# Interface variants of a minibinder against the tyrosine recombinase XerC

## The starting interface

The starting design was a 64-residue minibinder that laid three strands and part of a helix against a largely helical surface of the tyrosine recombinase XerC from Ruminobacter. All structures, and the effect of every mutation, were inferred by computation rather than measured.

Target sequence: MQNTKYSLFYEEVSDFINYLTYEKRYSAHTVKSYERELHHFIEVLNKKLSELTSFADASEHDLRLGIRETTSLVSDKENISNRSRAHLVSTLKSFYKYLVLMGQIKINPMADIKTPKFTADLPAYLTYEQFEKLSRLPDDPSPKDYRDRAIVELLFASGVRVSELVSIQISDIDFEKMEIRIIGKGNKERIVPFGSYSLQAMMEWFAVRDLLAAPDCDYLFVNRFGEQMTTRAVQISIKKMGLTADIPLKITPHKLRHSFATEMLAGGADIRVVQEILGHTSLSVTQIYLHLDIERLKDVYTKAHPLALMDGNTSEQKE

Starting binder sequence: LRDRDNISPFTDLLFGEDGISYYYALSVHILEEDGSVKNYEKEFPAEEFTEEKEEEAVDEFADQ

Predicted starting complex, target first:
Amino acid sequence: MQNTKYSLFYEEVSDFINYLTYEKRYSAHTVKSYERELHHFIEVLNKKLSELTSFADASEHDLRLGIRETTSLVSDKENISNRSRAHLVSTLKSFYKYLVLMGQIKINPMADIKTPKFTADLPAYLTYEQFEKLSRLPDDPSPKDYRDRAIVELLFASGVRVSELVSIQISDIDFEKMEIRIIGKGNKERIVPFGSYSLQAMMEWFAVRDLLAAPDCDYLFVNRFGEQMTTRAVQISIKKMGLTADIPLKITPHKLRHSFATEMLAGGADIRVVQEILGHTSLSVTQIYLHLDIERLKDVYTKAHPLALMDGNTSEQKE
Amino acid sequence: LRDRDNISPFTDLLFGEDGISYYYALSVHILEEDGSVKNYEKEFPAEEFTEEKEEEAVDEFADQ
């Protein structure tokens, strides 16, 4: 049993709650909110950082991990989905300021963690600024770096599944029309558009692709052996790109498809057009979709997707 | 139960962190009358994902 570990955390919280109640004279409602949040955070720390026994010993890294795990929708077993990340960060900042005030720690591990300004609808997708960071080439980029950027750019531009992406052959791409023939679930074909930014990224990858590709490999993206990539390999590469770019979201092919759909809808695309490009709506629904004219689909895409066409403002943001 | 012409759910099957197991990621986009987009995501271990679980999650998000 780990009663000693819980006692240290809960004692620290109890002392803080007494400070808020009697020294700061906060309302009972506010105090209860702080206590509930900190108690839930302790449960996350005990699960994910079982060696940690005191808030006084927590590093900035420990706290970033705990914040991320607490605000994950996947783990919503305690009806905390309505809590905002901003509220939790604010509570932790108040708590650690208290610990510094009482002399329990000298350096505040929350000092460099910024309070998010957005509300509860923030965490499910990448902002354009975050996407730009994700897709940025490193200095002196390798062929693999060009490949991985082209993968991310195409997933965001076209909303294709990772399983579809790894199966794209060079002959499936019309570079002039900016269209890709996608063979999805059940061998069903669809044509998806892509934009000027993803076109540029694919052309730059194509310029160095032959340094990796086996001579007879027709797949657009290849692994280090020059063969078709696996979906797992793409997922690993994207996760690493997200960590390197210091993005506070879990970066997966699904996250990029989610962000594609968000941008299209926010740009005014008809929801049915977005669903057509995505391929189908859910695992459990057999979807009969009306096959749209490709010219109509491209017109909607160009008007709605922020990276459909290059312009001076977008180019400046890419630096 | 509810008009769904403004709701777009979709799922993907992904590898877990152990590299062996799979999980489903569910995304739900809800287009509001003012043109804003609400964004929700939920993950399920593959062995726990059912049509009922998916529908419950979509309904929960739609009711927020």
């Amino acid at each position: 049993m780990q009663n000693t570990k819980y006692s240290l955390f809960y004692e620290e919280v109890s002392d803080f709650i007494n400070y808020l109640t009697y020294e700061k004279r906060y309302s009972a409602h506010t105090v209860k909110s702080y206590e509930r949040e900190l108690h839930h955070f302790i449960e996350v720390l005990n699960k994910k950082l079982s060696e940690l026994t005191s808030f006084a010993d927590a590093s900035e890294h420990d706290l970033r991990l705990g914040i991320r795990e607490t605000t994950s929708l996947v783990s919503d077993k305690e009806n905390i989905s309505n809590r905002s990340r901003a509220h939790l960060v604010s509570t932790l900042k108040s708590f650690y300021k208290y610990l510094v005030l009482m002399g329990q720690i000298k350096i505040n591990p929350m000092a460099d963690i910024k309070t998010p300004k957005f509300t509860a609808d923030l965490p499910a997708y990448l902002t354009y600024e975050q996407f730009e960071k994700l897709s940025r080439l490193p200095d002196d980029p390798s062929p693999k770096d060009y490949r991985d950027r082209a993968i991310v750019e195409l997933l965001f531009a076209s909303g294709v599944r990772v399983s579809e992406l790894v199966s794209i052959q060079i002959s499936d791409i019309d570079f002039e029309k900016m269209e890709i023939r996608i063979i999805g679930k059940g061998n069903k074909e669809r044509i998806v558009p892509f934009g000027s930014y993803s076109l540029q990224a694919m052309m730059e990858w194509f310029a160095v692709r032959d340094l990796l590709a086996a001579p007879d490999c027709d797949y657009l993206f290849v692994n280090r052996f020059g063969e078709q990539m696996t979906t797992r390999a793409v997922q690993i590469s994207i996760k690493k790109m997200g960590l390197t770019a210091d993005i506070p979201l879990k970066i997966t092919p699904h996250k990029l498809r989610h962000s594609f759909a968000t941008e299209m809808l926010a740009g005014g695309a008809d929801i049915r057009v977005v669903q057509e490009i995505l391929g189908h709506t859910s695992l459990s629904v057999t979807q009969i979709y009306l096959h749209l004219d490709i010219e109509r689909l491209k017109d909607v895409y160009t008007k709605a997707h922020p990276l459909a066409l290059m312009d001076g403002n977008t180019s400046e943001q890419k630096e | 139960l509810r008009d769904r012409d403004n709701i777009s759910p979709f799922t993907d099957l992904l590898f877990g962190e152990d590299g062996i197991s799979y999980y489903y990621a569910l995304s739900v986009h809800i287009l509001e009358e003012d043109g804003s987009v609400k964004n929700y995501e939920k993950e399920f271990p593959a062995e726990e994902f059912t049509e009922e679980k998916e529908e419950e999650a979509v309904d929960e998000f739609a009711d927020q």

On the binder's first strand, Ser8 rested against target Ile271 and Gln275, Phe10 lay among target His254, Arg257, His258 and Leu278, and Asp12 paired with target Arg257. The second strand brought Ser27 and His29 to the target helix bearing His254, His258 and Thr262. On the third, Glu41 and Glu43 formed salt bridges with target Lys255 and Lys250. Binder Phe49, Glu51 and Glu54 met the target loop from Ser282 to Ser284.

Each trial was built on, and compared with, the best design so far, here called the reference.

## The binder's sheet and adjoining loop

In trial 1, the binder carrying p.Asp12Ala and p.Glu43Asp was predicted to interact far more weakly than the reference, the starting design. The variant could not be placed reliably on the target. Alanine could supply neither Asp12's salt bridge to target Arg257 nor its hydrogen bond to target His254, and the shorter Asp43 may have fallen short of target Lys250. Either change could have been responsible.

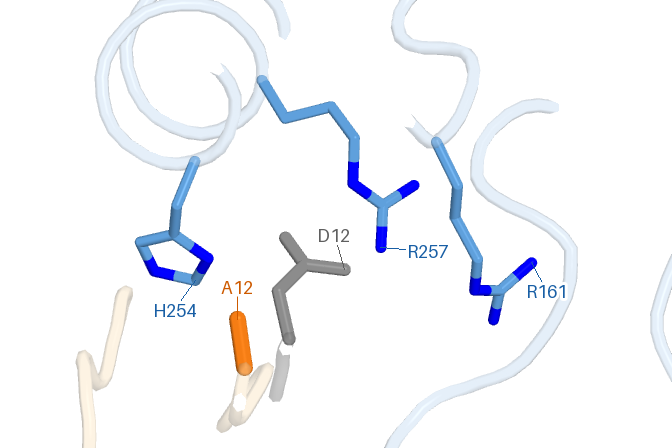
The p.Asp12Ala site, overlaid on the reference pose, with the old side chain in gray, the new one in orange, and target Arg161, His254 and Arg257 in blue. The close-ups each come from a single predicted structure, whose polar contacts are dashed; the text goes by what most predictions agree on, which may be fewer bonds.

In trial 2, p.Leu26Val with p.Glu41Lys lost heavily to the reference on predicted binding, and no dependable pose emerged. Binder Leu26 had only grazed target His254, whereas Glu41 had paired with target Lys255. The charge reversal, which would set one lysine against another, seemed the likelier cause, although it was not tested alone.

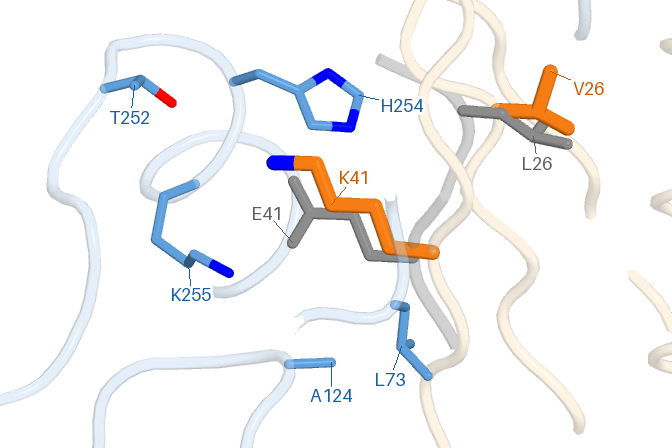
The p.Glu41Lys and p.Leu26Val sites, overlaid on the reference pose, near target Ala124, Thr252, His254 and Lys255.

With p.Val37Tyr and p.Asn39Leu, the binder in trial 3 was expected to grip the target worse. On the third strand, Asn39 had hydrogen-bonded to target His258 and Thr262. Leucine has no polar side-chain atoms and kept only the contact with target Tyr125. The bulkier Tyr37 stayed on target Leu265 but exchanged Ala266 for Ile271. The pose shifted, and binder His29 lost its hold on target His258 and Ala261, suggesting that the disturbance spread to the neighbouring strand.

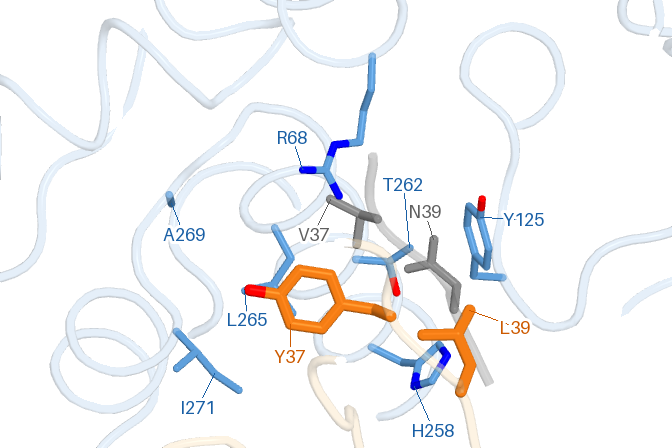
The p.Asn39Leu and p.Val37Tyr sites with target Tyr125, His258, Thr262, Leu265 and Ile271.

Trial 4 combined p.Leu26Thr and p.Ser27His, and the modelled interaction was far weaker than that of the reference. The small binder Ser27 had hydrogen-bonded to both His254 and His258 of the target, while Leu26 made little contact. An imidazole ring may have been too large for the serine's space, but without a credible pose or a single mutant this remained an inference.

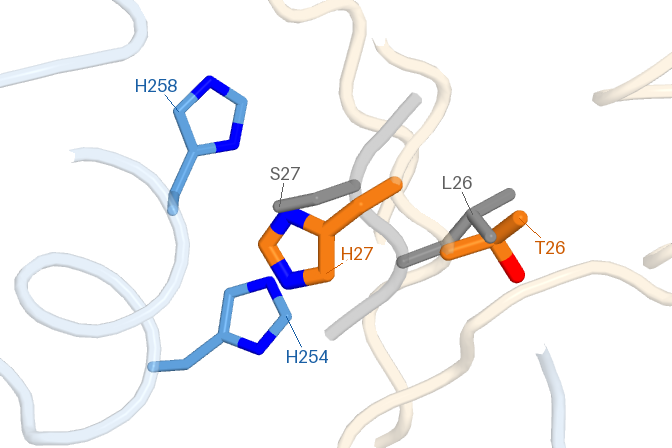
The p.Ser27His and p.Leu26Thr sites, overlaid on the reference pose, beside target His254 and His258.

In trial 5, p.Phe49Glu alone fell far behind the reference in predicted binding. Phe49, in a binder loop, had rested on target Leu283, and the variant had no well-defined placement. A carboxylate is a poor partner for leucine, and removing the ring may also have unsettled the binder's own loop. The starting design remained the reference.

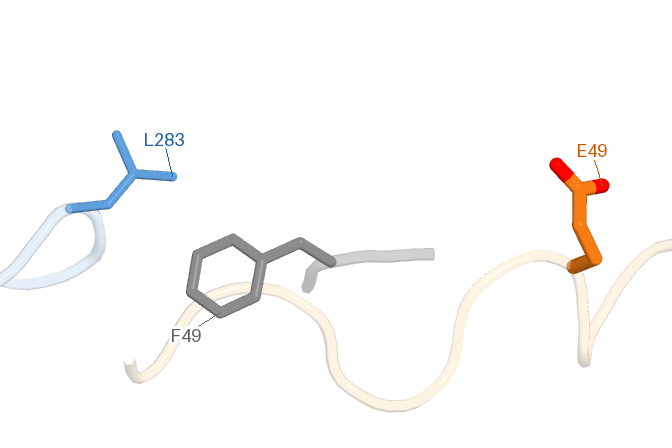
The p.Phe49Glu site, overlaid on the reference pose, with target Leu283.

## The target surface from His258 to Leu278

With p.His29Phe and p.Glu60Phe, the binder in trial 6 was predicted to grip better. Phe29 gave up the histidine's hydrogen bonds but still covered target His258, Ala261, Thr262 and Leu265, a partly nonpolar patch that plausibly suited a hydrophobic side chain. On the binder helix, Phe60 reached target Phe118, where glutamate had made no lasting contact. As the pose shifted, the backbone of binder Ile7 bonded to target Gln275, and binder Asn39 let go of target Tyr125 and Thr262. Neither mutation could be credited alone, and both entered the new reference.

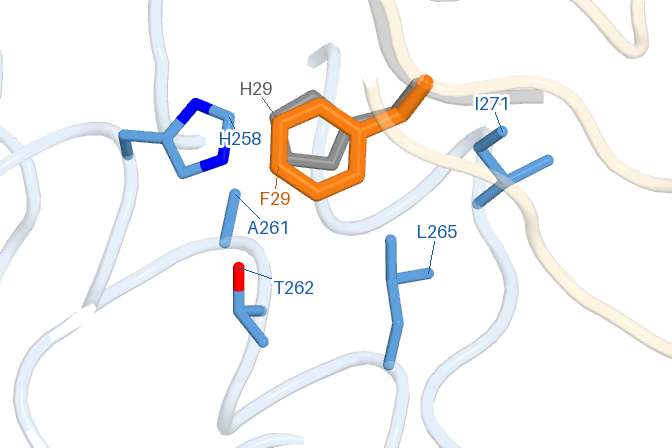
The p.His29Phe site, with the earlier binder overlaid on the new pose, against target His258, Ala261, Thr262 and Leu265.

Carrying p.Ser8Leu, the binder in trial 7 formed a stronger computed interaction than the reference. Leucine kept the serine's contacts with target Ile271 and Gln275 and extended to Val274 and Leu278, probably filling a hydrophobic patch that serine had left open. Nearby, binder Thr11 gained a hydrogen bond to the backbone of target Thr281, while the Ile7 bond was lost. The mutation was carried forward.

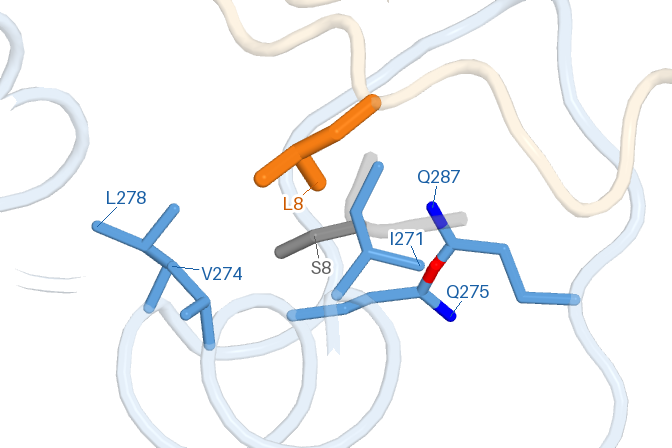
The p.Ser8Leu site with target Ile271, Val274, Gln275 and Leu278.

In trial 8, p.Leu31Phe with p.Phe49Trp lost to this new reference on predicted binding. Binder Phe31 settled on target Ile271, which leucine had only brushed, but Trp49 failed to hold the contact with target Leu283. Binder Thr11 and Glu54 also lost hydrogen bonds to that target loop. Together with trial 5, this suggested that the fit of phenylalanine mattered at position 49, though a cost from Phe31 could not be excluded.

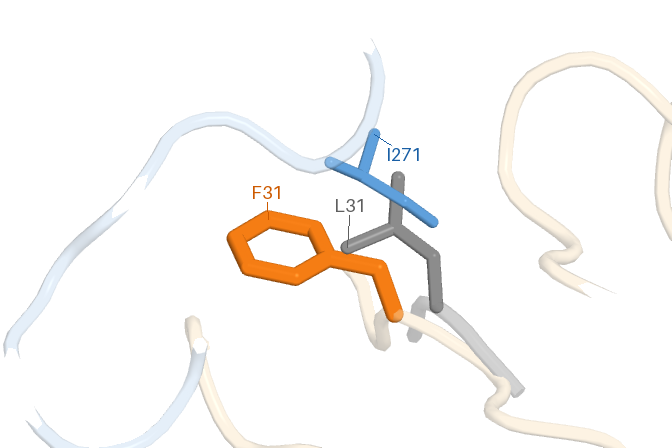
The p.Leu31Phe site with target Ile271.

With p.Leu8Arg, the binder in trial 9 had a poorer modelled grip. Arginine still touched target Ile271 and Gln275, but it left Val274 and Leu278 and brought its positive charge close to target Arg272. Lost hydrophobic packing and charge repulsion were both plausible costs, and Leu8 was retained.

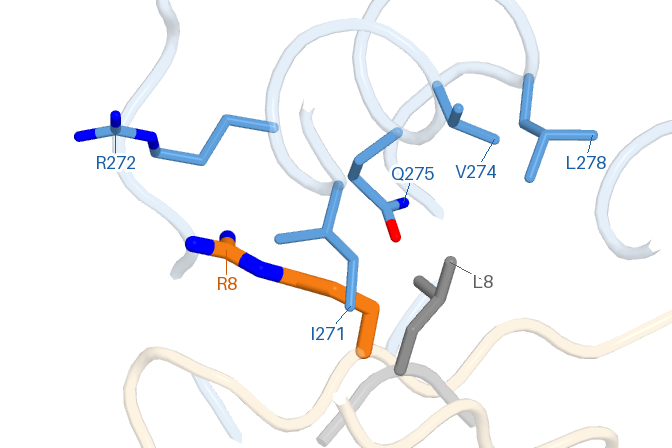
The p.Leu8Arg site with target Ile271, Arg272, Val274, Gln275 and Leu278.

## The interface rim and the first strand

In trial 10, p.Lys42Gln gave a predicted interaction that roughly matched the reference. Lysine at this third-strand position had scarcely reached target Phe118, whereas glutamine lay against it in a shifted pose. The added contact apparently contributed little, and the mutation was not kept.

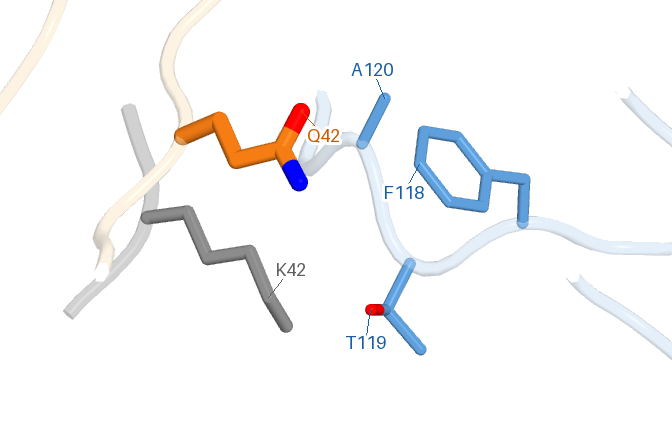
The p.Lys42Gln site with target Phe118, Thr119 and Ala120.

In trial 11, p.Leu1Tyr with p.Tyr23Gly lost by a wide margin on computed binding. Binder Tyr1 found a hydrogen bond to target Ser284, where leucine had made only glancing contacts elsewhere, but Gly23 gave up the bond to target Lys250. The pose moved, separating binder Leu8 from target Leu278 and binder Leu14 from target Gln235. Glycine is generally unfavourable in a strand, so it may have loosened the sheet as well, although its effect was not isolated.

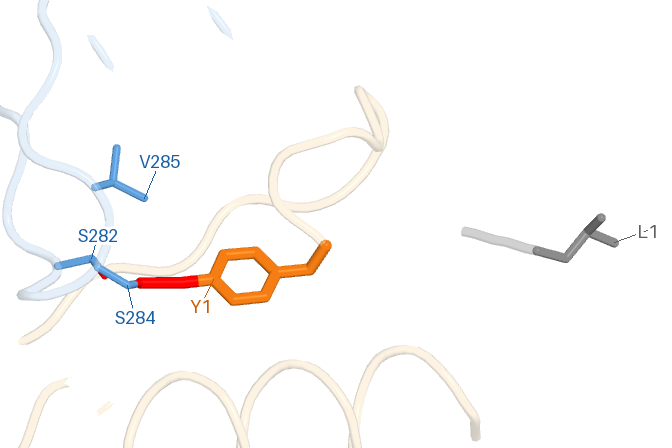
The p.Leu1Tyr site, with the earlier binder overlaid on the new pose, near target Ser282, Ser284 and Val285.

With p.Leu1Phe and p.Thr11Asn, the binder in trial 12 was expected to grip about the same. Phe1 found no stable partner. Binder Asn11 replaced the threonine's hydrogen bonds to target Thr281 with a backbone bond to target Arg257, so the original bonds were probably either dispensable or compensated. The reference was unchanged.

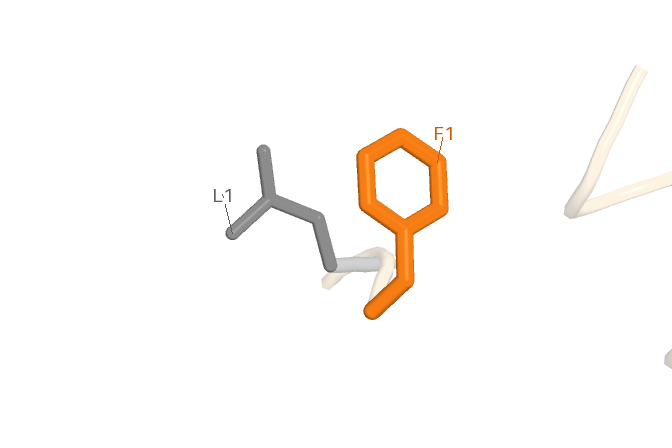
The p.Leu1Phe site, with the earlier binder overlaid on the new pose and no target residue near enough to draw.

Carrying p.Leu1Met and p.Leu8Pro, the binder in trial 13 formed a weaker predicted interaction than the reference. Met1 made no persistent contact. In a shifted pose, binder Pro8 touched target Gln275 and Gln287, leaving the nonpolar Ile271, Val274 and Leu278, although binder Ile7 moved onto Ile271. Proline lacks both leucine's reach and a backbone NH for strand pairing, which made it the more plausible cause.

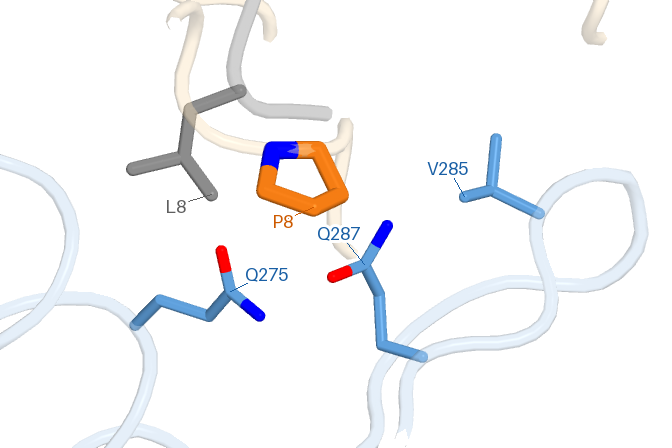
The p.Leu8Pro site, with the earlier binder overlaid on the new pose, near target Gln275, Val285 and Gln287.

In trial 14, p.Asp5Asn with p.Glu52Asp roughly tied with the reference on modelled binding. In the binder's opening loop, Asn5 met target Ile288, where aspartate had hardly engaged the target, and helix position 52 had no regular partner in either form. Binder Phe49 lost its contact with target Leu283 without evident cost, so that contact alone probably did not explain trial 5. Neither mutation was kept.

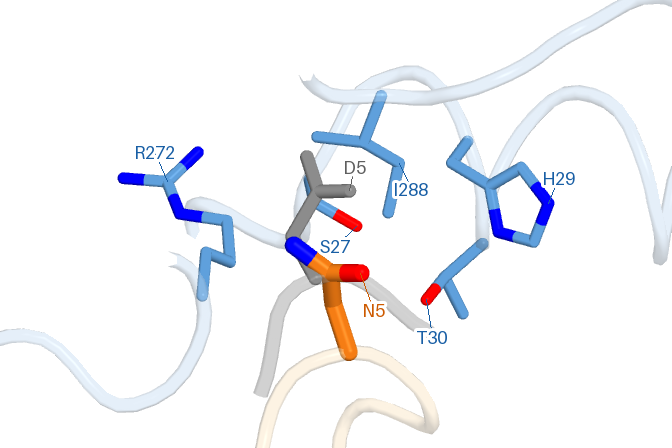
The p.Asp5Asn site with the target's Ser27, His29, Thr30, Arg272 and Ile288.

With p.Leu8Pro and p.Phe10Ile, the binder in trial 15 was predicted to grip worse. Pro8 again left the hydrophobic patch, this time for target Gln275 and Val285. Binder Ile10 kept target His254, Leu278 and Thr281 but lost Arg257, His258 and Ala261, which the broader ring had covered. The shifted pose added a salt bridge between binder Asp12 and target Arg161, apparently too little to offset the thinner packing.

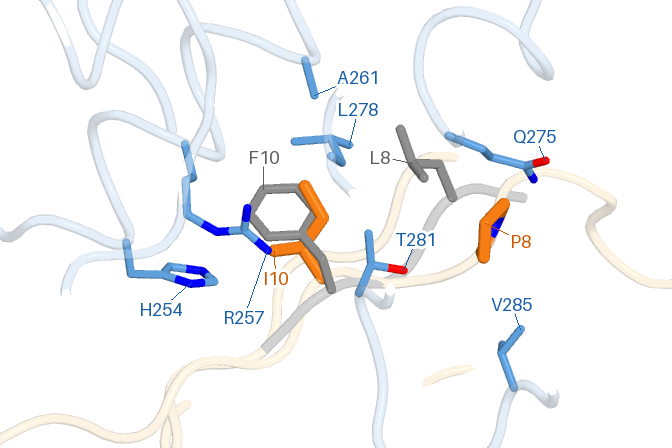
The p.Phe10Ile and p.Leu8Pro sites, with the earlier binder overlaid on the new pose, among target His254, Arg257, Ala261, Gln275, Leu278 and Val285.

## The binder's helix and second strand

In trial 16, p.Glu56His with p.Val58Asn gave a weaker computed interaction than the reference. Binder Val58 had only skimmed target Ser284, and neither Glu56 nor the two new residues held a target contact, so direct contacts did not explain the result. Asparagine may have disturbed the helix or its packing, since the pose shifted and binder Phe49 and Glu54 lost contacts with the target loop.

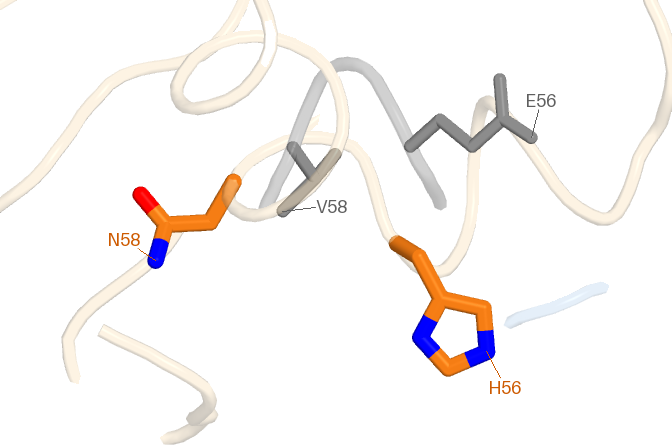
The p.Glu56His and p.Val58Asn sites, with the earlier binder overlaid on the new pose and no target residue within drawing range.

In trial 17, p.Phe29Leu with p.Glu55Leu beat the reference on predicted binding. Binder Leu29 covered target His258, Ala261, Thr262 and Leu265, as phenylalanine had. The pose shifted, and binder Asn39 regained its contact with target Tyr125 and its hydrogen bond to Thr262, perhaps because the smaller leucine left more room. Binder Leu55 largely withdrew from target Ser284, on which glutamate had rested, and binder Phe60 left target Phe118. The two effects were not separated, and both mutations were kept.

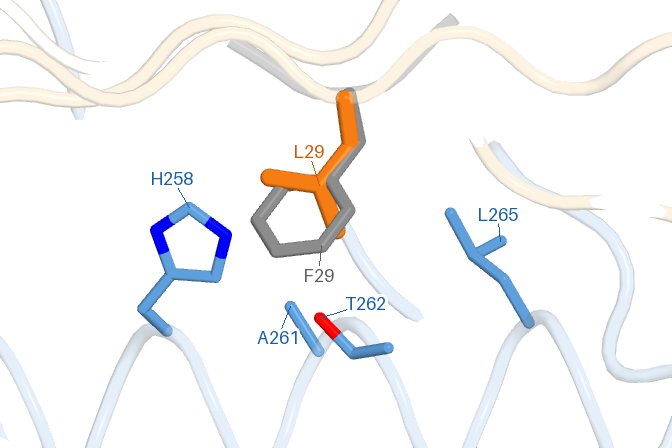
The p.Phe29Leu site, with the earlier binder overlaid on the new pose, against target His258, Ala261, Thr262 and Leu265.

## The whole interface

The design from trial 17 was the best overall. It differed from the start by p.Ser8Leu, p.His29Leu, p.Glu55Leu and p.Glu60Phe. Its predicted binding was far better than that of the starting design, and its interface was modelled with confidence.

Final binder sequence: LRDRDNILPFTDLLFGEDGISYYYALSVLILEEDGSVKNYEKEFPAEEFTEEKELEAVDFFADQ

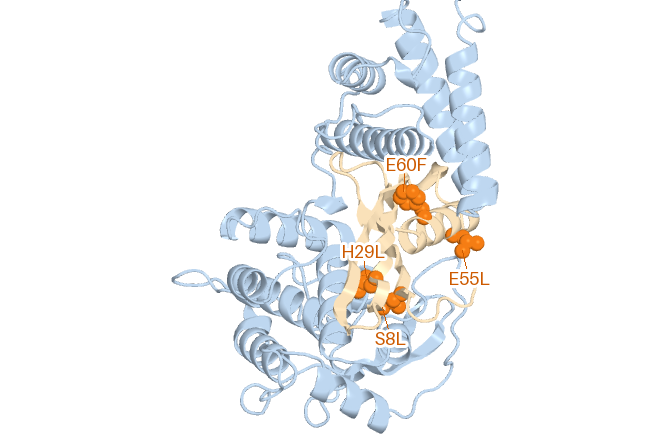
The final complex, with the target in pale blue, the binder in pale orange, and side chains that differ from the start as orange spheres.

The predictions favoured a sheet that presented hydrophobic side chains to the target's helices. Leucine at binder position 8, against target Ile271, Val274 and Leu278, was the only gain traced to a single mutation. Paired changes supported phenylalanine at position 10 and a nonpolar residue at 29, with leucine in the best design. Beside the sheet, position 49 was best left as phenylalanine. Leu55 and Phe60 ended with little or no target contact, and their own value remained unknown.

Around this core, the favoured designs kept matched polar partners: binder Asp12, Glu41 and Glu43 for target Arg257, Lys255 and Lys250, binder Tyr23 for target Lys250, a small Ser27 for target His254 and His258, and binder Asn39 for target His258 and Thr262. This evidence also came from paired mutations. The predictions argued most directly against arginine at binder position 8 and glutamate at 49, and less directly against proline at 8, glycine at 23, extra bulk at 27 or 49, and removing or reversing the acidic charges. New contacts at the rim, from binder positions 5 and 42, brought no predicted benefit.